Q: The target is a DUF35 domain-containing protein from Actinomycetaceae: MATPVWVTGDIIAITYPGAPGGNGAHTPEVRIAVETTAGLLTLIFQGRRTIDCVRVGDRIRARIVPLRRRGVLVAYNPEYIVL

The starting antibody Fv has heavy (HC) and light (LC) chains, each numbered sequentially: VH: EVQLVESGGGLIQPGGSLRLSCAASGLFDPGLAYSWVRQAPGKGLEWVSVISYSGKTHYADSVKGRFTISRDNSKNTLYLQMNSLRAEDTAVYYCARPDIVSASWGQGTLVTVSS VL: DIQMTQSPSSLSASVGDRVTITCQASQDIYRDLNWYQQKPGKAPKLLIYDATSLQTGVPSRFSGSGSGTDFTFTISSLQPEDIATYYCQQTWTPPLTFGQGTRLEIK

Structure prediction before any mutation:
Amino acid sequence: MATPVWVTGDIIAITYPGAPGGNGAHTPEVRIAVETTAGLLTLIFQGRRTIDCVRVGDRIRARIVPLRRRGVLVAYNPEYIVL
Amino acid sequence: EVQLVESGGGLIQPGGSLRLSCAASGLFDPGLAYSWVRQAPGKGLEWVSVISYSGKTHYADSVKGRFTISRDNSKNTLYLQMNSLRAEDTAVYYCARPDIVSASWGQGTLVTVSS
Amino acid sequence: DIQMTQSPSSLSASVGDRVTITCQASQDIYRDLNWYQQKPGKAPKLLIYDATSLQTGVPSRFSGSGSGTDFTFTISSLQPEDIATYYCQQTWTPPLTFGQGTRLEIK
Repeated sequence: MATPVWVTGDIIAITYPGAPGGNGAHTPEVRIAVETTAGLLTLIFQGRRTIDCVRVGDRIRARIVPLRRRGVLVAYNPEYIVL
Repeated sequence: EVQLVESGGGLIQPGGSLRLSCAASGLFDPGLAYSWVRQAPGKGLEWVSVISYSGKTHYADSVKGRFTISRDNSKNTLYLQMNSLRAEDTAVYYCARPDIVSASWGQGTLVTVSS
Repeated sequence: DIQMTQSPSSLSASVGDRVTITCQASQDIYRDLNWYQQKPGKAPKLLIYDATSLQTGVPSRFSGSGSGTDFTFTISSLQPEDIATYYCQQTWTPPLTFGQGTRLEIK
């Protein structure tokens, strides 16, 4: 069983669904790219078109179960704290 | 899974330059940060430098302005360019790949700076 | 820069003893702290990450605790193969500073 860990980093990009030229999928996602001291972490929030009080440049701490997809570390719907 | 092998160490006079290489065997993950850590003989570990996913670099104050970290993802290789070397730079230099839940370290390469 | 103060700098203990090493950060680093073991002539080996999480393949006698500024590394029952120097490292923000190390010996 994978053990959750807290990971801290700086938000470098946020991708919203439904933007002009976006995919417009039935299941909207907000994707947050986080630059950590160990590398890139992508946070994926399913079922949302927006996420409040989160901006590029914010420092964020997320509780993740490490999952690597195609060489990229990802976490789905993690608990998080904006610092 | 990934083995890291440092090379390029040796004996150099003060003021000289050396370029260290760290070759990764297996999958070189461009999504990770890579770093150099050194250890002077009989002393503790000293963090030297890191290159982040986005290419941003950070340096210890003791080496800032003299050392440059870089990487070439197509060659699976991390580099440390060391200029204006001083006796206090004498150390074993390790490359390290910290993952969020793991770390890989090379075996180190010795740099000796003496006249 | 975040200073990491490790204590004690050296320690001698008997096989079977509980060994405790502490590490104090000069500012809150939450749980962004690793513990490493280094045997003479070898590269450091990660034992514990995120202050409390045991790396795969590390014996269960090793443990870590703490958050914020005060952290503890424990060997519950010292074994002869545990002779090494132990380091903490903060992973909160660059420079990713190490403690000065604790040399552990068997008496």

A: All structures and binding outcomes here are computed predictions, not measurements.

Q: What do LC Y49S and D50F do together?

A: They are predicted to weaken binding. In the starting design, the initial template, LC Y49 in the framework rests on target V5, and LC D50 in CDR-L2 forms a salt bridge with target R61. The mutant gives up that ring and that charge, but cannot be placed reliably on the target, so its contacts are unknown.

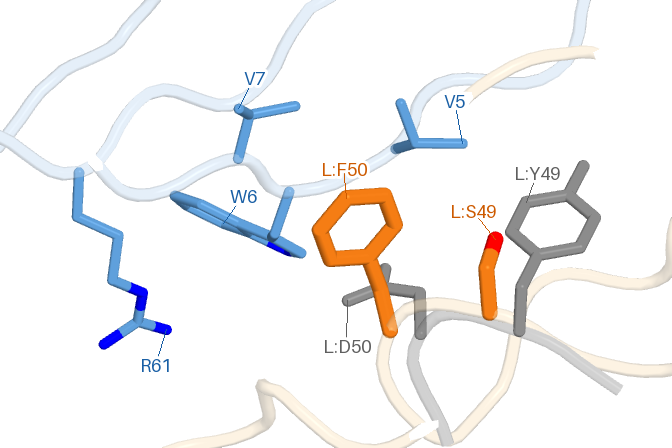
LC Y49S and D50F are shown with old side chains gray, new ones orange, and target V5, W6, V7 and R61 blue. Only one of the repeated predictions is pictured each time, with dashes for its possible hydrogen bonds; the text goes by what most predictions agree on, which may be fewer bonds.

Q: What about HC F28Y, in CDR-H1?

A: Predicted affinity is essentially unchanged. Neither ring makes a consistent contact with the target, and the template stays.

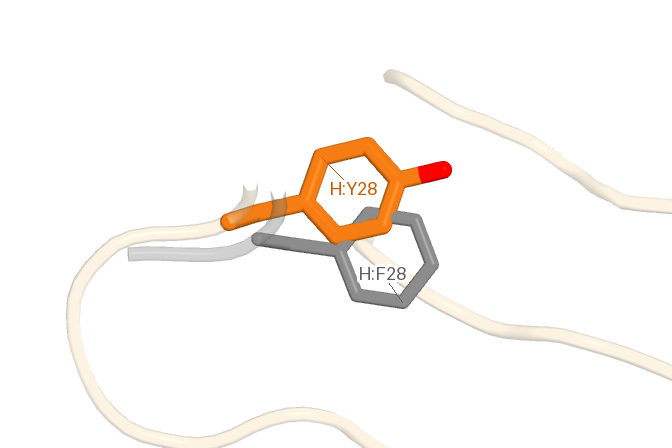
HC F28Y is shown with no target residue near enough to draw.

Q: And LC W92Q with P94Q, in CDR-L3?

A: This mutant is a comparable predicted binder and is not kept. LC Q92 loses tryptophan's packing against target T8, R59 and L83 but preserves the backbone hydrogen bond to R59, which may explain the tolerance. LC position 94 only grazes target T37 either way.

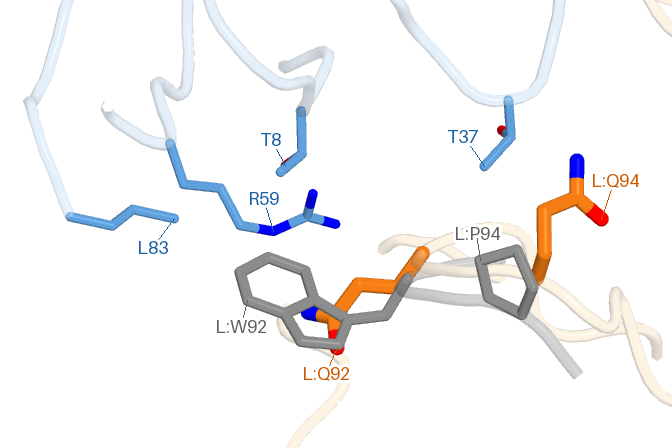
LC W92Q and P94Q appear with target T8, T37, R59 and L83.

Q: How does LC D32N with W92D fare?

A: Predicted affinity decreases, and no reliable binding arrangement emerges. In the template, LC D32 in CDR-L1 hydrogen-bonds to target T8 and pairs with the positive charge of target R61. Neutralizing it could be costly, as could replacing the large LC W92 ring with a small acid; the effects are not separated.

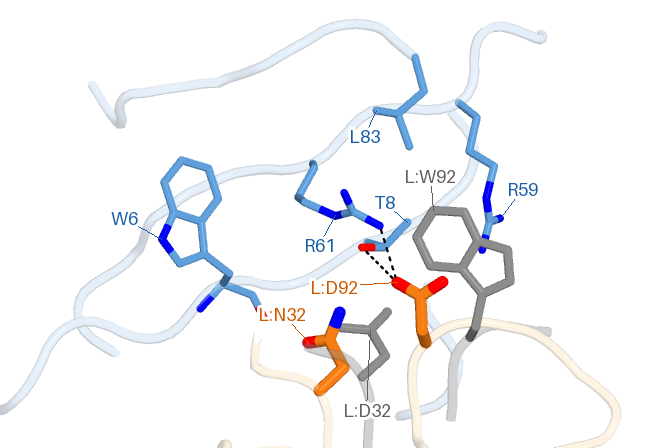
LC D32N and W92D appear with target T8, R59, R61 and L83.

Q: What happens with HC S52L, in CDR-H2?

A: It is predicted to boost binding greatly, and this mutant becomes the template. Serine hydrogen-bonds to target E35 and packs against it, while leucine only packs. The larger nonpolar side chain may cover that surface better, outweighing the lost bond. Elsewhere, LC D50 trades its salt bridge with target R61 for contact with target V5.

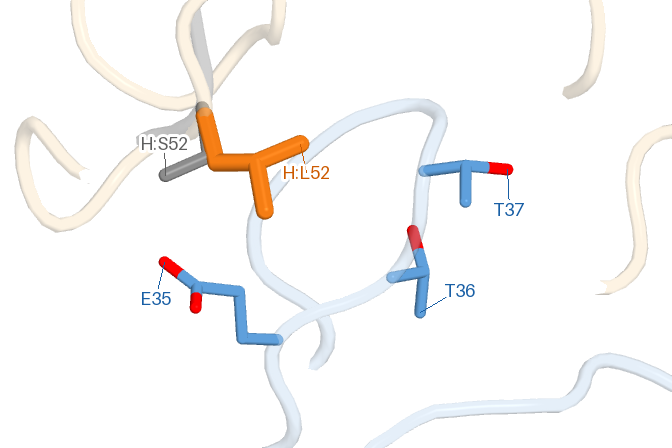
HC S52L is shown beside target E35, T36 and T37.

Q: What about LC D32R with D50E?

A: The mutant is predicted to bind much more weakly. LC R32 lies against target T8 and hydrogen-bonds to target T37, but aspartate's bonds to target T8 and R61 are gone. LC E50 rests on target W6, giving up a hydrogen bond to that residue's backbone and contact with target V5. A positive charge near target R61 is a plausible liability, though either substitution may contribute.

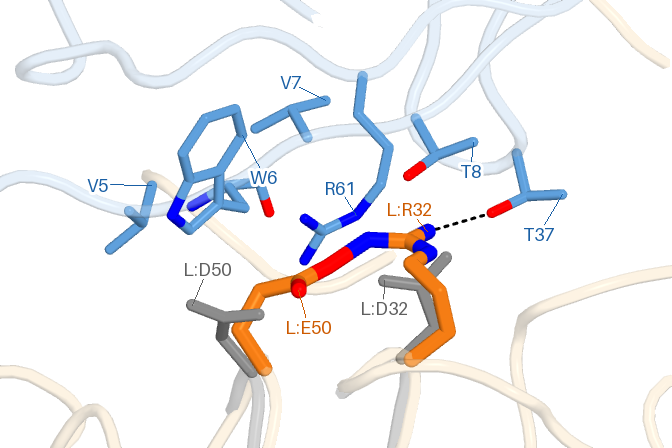
LC D32R and D50E appear with target V5, W6, T8, T37 and R61.

Q: And LC L96Y, in CDR-L3?

A: It is predicted to diminish binding. Both side chains sit against target T37, but HC A33 loses its packing and backbone hydrogen bond with target A38. The bulkier ring may shift the fit around this target loop, at a cost that added LC contacts do not repay.

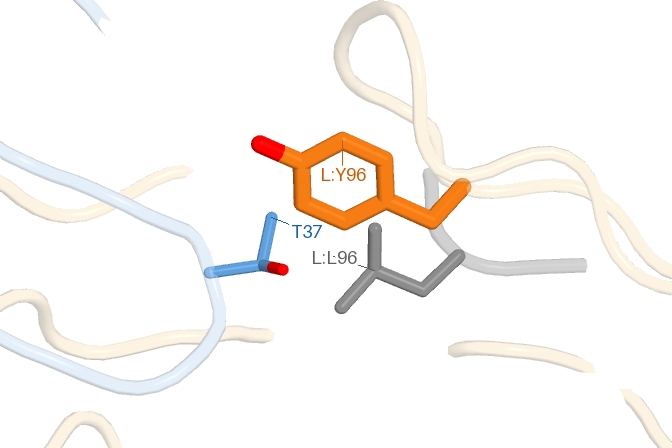
LC L96Y is shown beside target T37.

Q: What does HC Y53V do in CDR-H2?

A: It makes a poorer predicted binder. Tyrosine spans the hydrophobic target residues I12 and L40, whereas valine meets target G39 and L40. Valine is nonpolar but seems too short to cover the same patch.

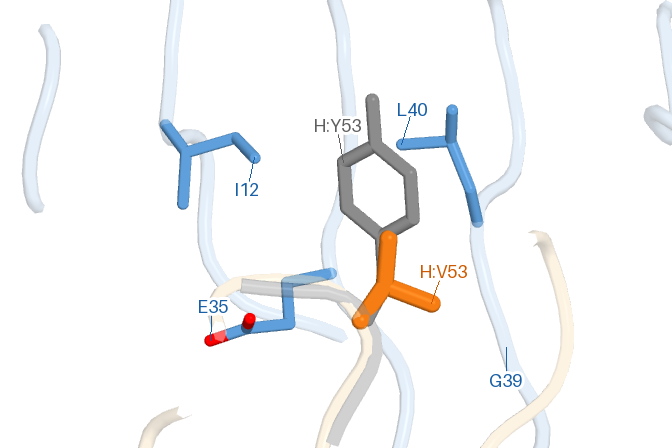
HC Y53V appears with target I12, E35, G39 and L40.

Q: How about HC D99Y, in CDR-H3, with LC D32Q?

A: Together they are predicted to weaken binding. HC D99 only brushes target A38 in this template, and tyrosine adds just a glancing contact with target W6. LC Q32 hydrogen-bonds to target T8 and R61 but cannot form aspartate's salt bridge. HC R97 also comes near target R68, so removing two acids may leave a poorer charge match.

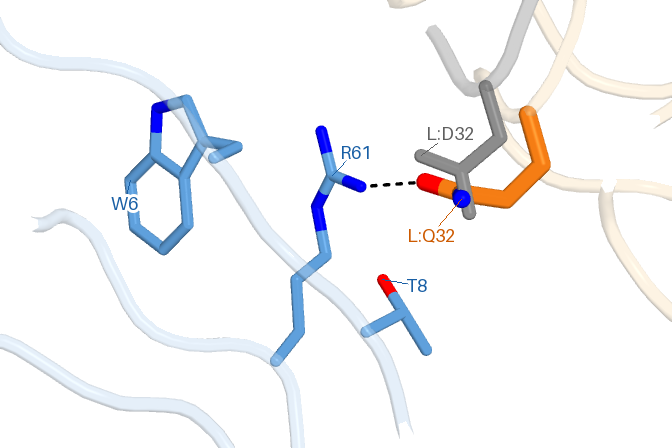
LC D32Q is shown with target W6, T8 and R61.

Q: And HC L32T, in CDR-H1, with LC S53A, in CDR-L2?

A: Predicted affinity holds about level, so the template stands. HC L32 skims target A38, G39 and R68. Threonine gains a hydrogen bond to the target A38 backbone while HC A33 loses its own, perhaps an even exchange. LC position 53 hardly reaches target V5 in either form.

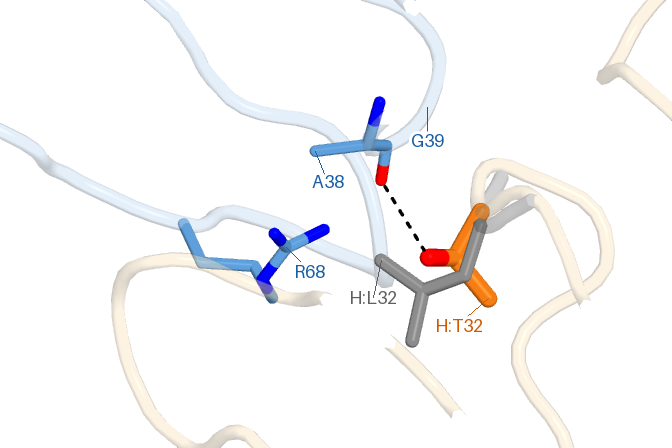
HC L32T appears with target A38, G39 and R68.

Q: What about HC L32F?

A: Predicted affinity increases, making this the new template. Where leucine makes only glancing contacts, phenylalanine settles against target R68. Aromatic rings suit arginine's long chain and flat charged group, which probably outweighs losing the backbone hydrogen bond between HC A33 and target A38.

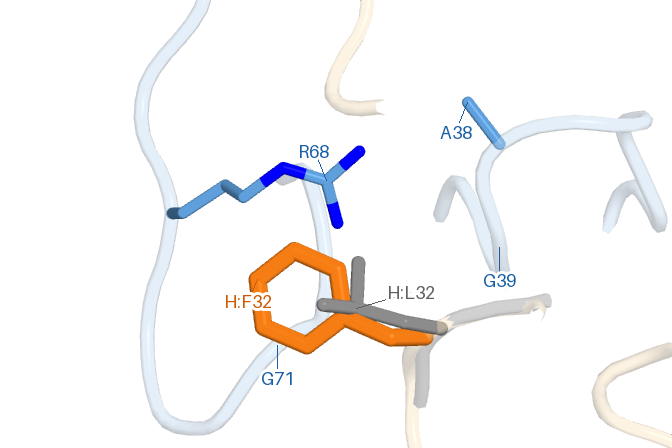
HC L32F appears with target A38, G39, R68 and G71.

Q: What follows from HC F32T with Y53F?

A: The pair is predicted to diminish binding. HC T32 loses the packing on target R68 and merely grazes target A38 and G39, while HC F53 covers target I12 and L40 as tyrosine does. That points toward HC position 32, although a cost from the missing tyrosine hydroxyl is not excluded.

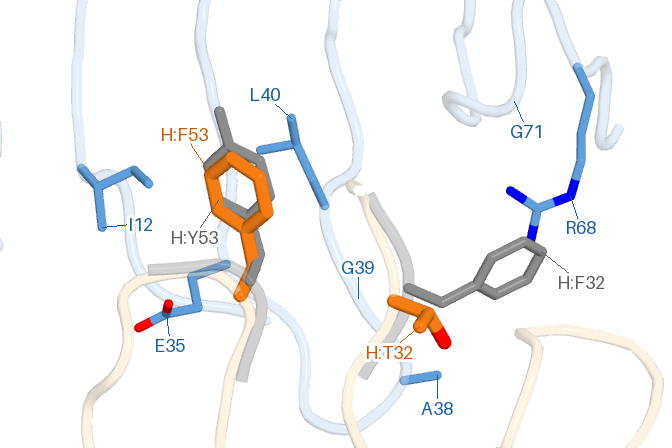
HC F32T and Y53F appear with target I12, A38, G39, L40 and R68.

Q: And HC P30N, in CDR-H1?

A: Predicted binding is much the same, and the template keeps proline. It has only a marginal contact with target R70, and asparagine has no lasting one, so little seems at stake.

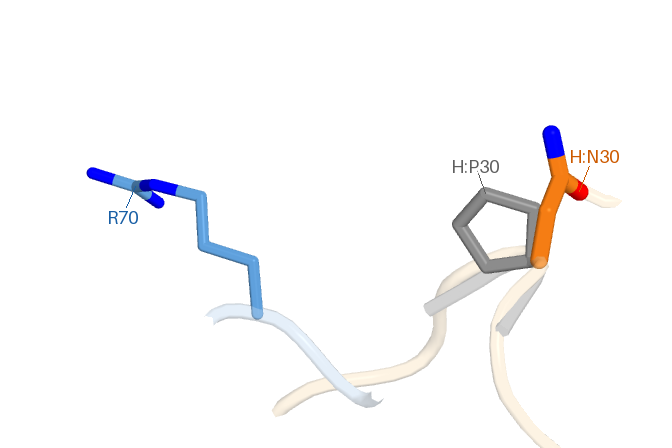
HC P30N is shown near target R70.

Q: How does HC Y53K fare?

A: It is a far poorer predicted binder. Lysine keeps contact with target L40 but loses target I12, and its charge probably suits this nonpolar patch badly. Further away, LC T91 loses its backbone hydrogen bond to target T37, and LC W92 its packing against target R59.

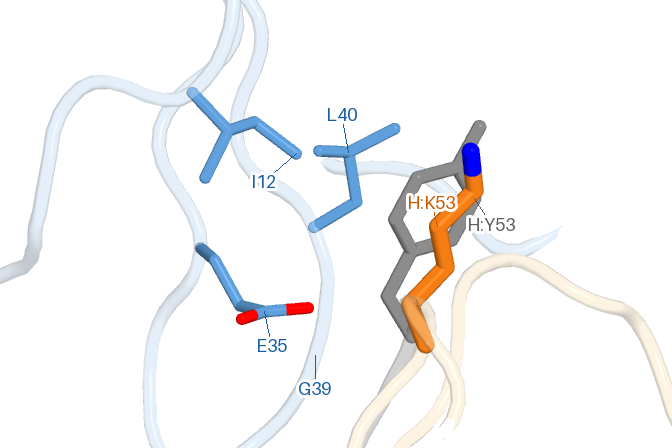
HC Y53K appears with target I12, E35, G39 and L40.

Q: What about HC Y53E with P98F, the latter in CDR-H3?

A: This mutant is predicted to bind more weakly. HC E53 retains target L40, loses target I12 and puts a negative charge near target E35, which loses a hydrogen bond to the HC S54 backbone. HC P98 fits against target A38, whereas phenylalanine only skims target T37 and A38. Repulsion and looser packing could both contribute.

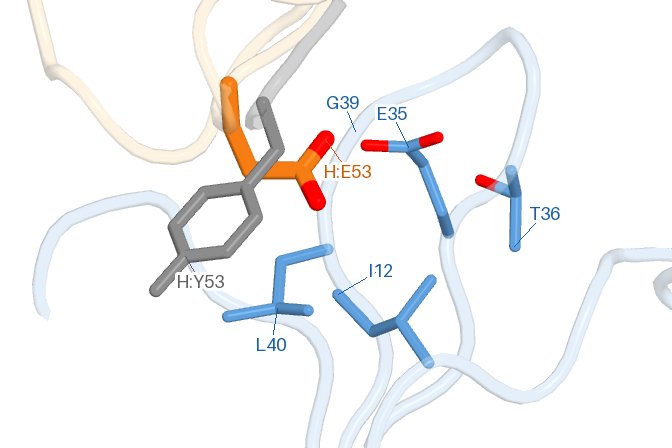
HC Y53E is shown with target I12, E35 and L40.

Q: And HC G31Y, in CDR-H1, with HC A103M, in CDR-H3?

A: They are predicted to strengthen binding, and both enter the template. HC Y31 keeps glycine's backbone-to-backbone hydrogen bond with target L40 and adds packing against target L40, G71 and V72. HC position 103 has no stable target contact before or after. The new ring is the likelier cause, but neither substitution is assessed alone.

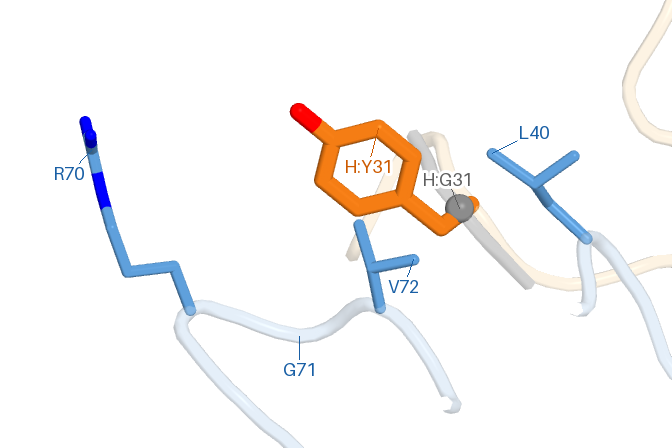
HC G31Y appears with target L40, R70, G71 and V72.

Q: What does LC W92Y do?

A: It leaves predicted affinity about where it is and is not adopted. Tyrosine reproduces tryptophan's packing against target T8, R59 and L83 and the backbone hydrogen bond to R59, so either ring appears to serve.

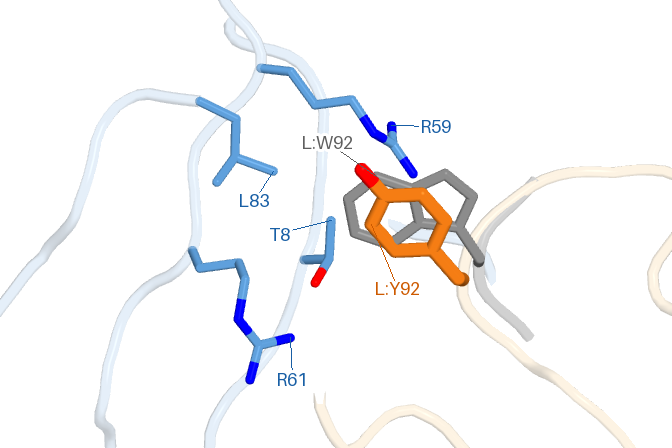
LC W92Y appears with target T8, R59, R61 and L83.

Q: And HC F28Y on the current template?

A: The mutant is predicted to bind about as tightly, so phenylalanine stays. Tyrosine now lies against target R70 and G71, where phenylalanine has no consistent contact. The contacts do not explain why this brings no gain.

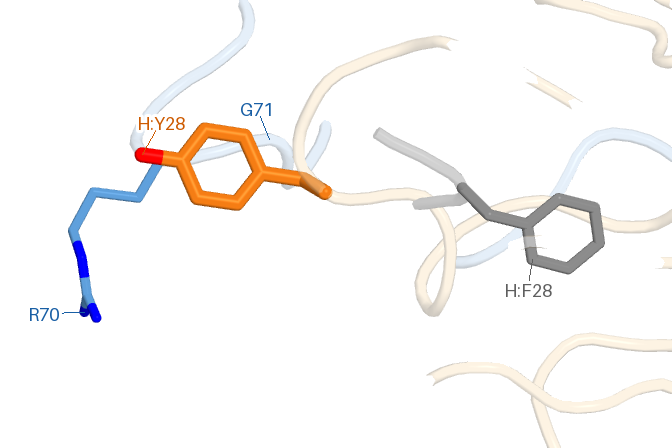
HC F28Y appears near target R70 and G71, with the old binder overlaid on the new pose.

Q: Which design comes out best overall?

A: The one carrying HC G31Y, L32F, S52L and A103M, with LC unchanged. Its interface is confidently modelled, and it is predicted to bind much more tightly than the start: VH: EVQLVESGGGLIQPGGSLRLSCAASGLFDPYFAYSWVRQAPGKGLEWVSVILYSGKTHYADSVKGRFTISRDNSKNTLYLQMNSLRAEDTAVYYCARPDIVSMSWGQGTLVTVSS VL: DIQMTQSPSSLSASVGDRVTITCQASQDIYRDLNWYQQKPGKAPKLLIYDATSLQTGVPSRFSGSGSGTDFTFTISSLQPEDIATYYCQQTWTPPLTFGQGTRLEIK

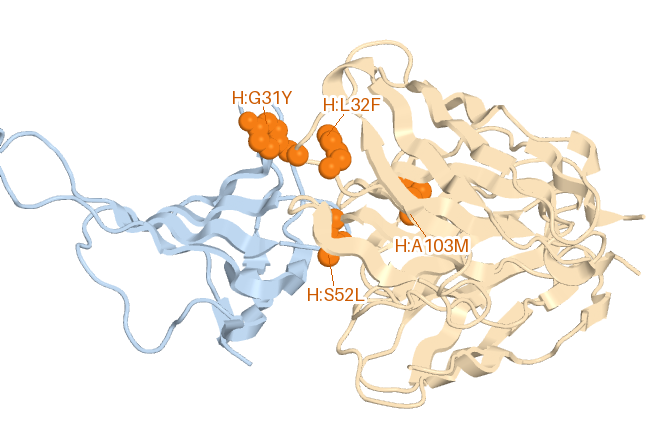
The final complex shows the target in pale blue and the binder in pale orange, with side chains that differ from the start as orange spheres.

Q: What does this target want from a binder?

A: The predictions favor nonpolar and aromatic HC packing: leucine at HC 52 against target E35, phenylalanine at HC 32 against target R68, tyrosine at HC 53 across target I12 and L40, and probably tyrosine at HC 31 by target L40, G71 and V72. In support, HC S54 hydrogen-bonds to target E35, HC D99 pairs with target R68, and HC I100 meets target V7, A38 and L73.

They also favor keeping leucine at LC 96 and, judging from paired substitutions, the LC D32 acid facing target T8 and R61, plus LC Y49 and D50 by target V5. LC 92 is more permissive. They disfavor short or charged side chains at HC 53, tyrosine at LC 96 beside target T37, and combinations that remove the negative charge at LC 32.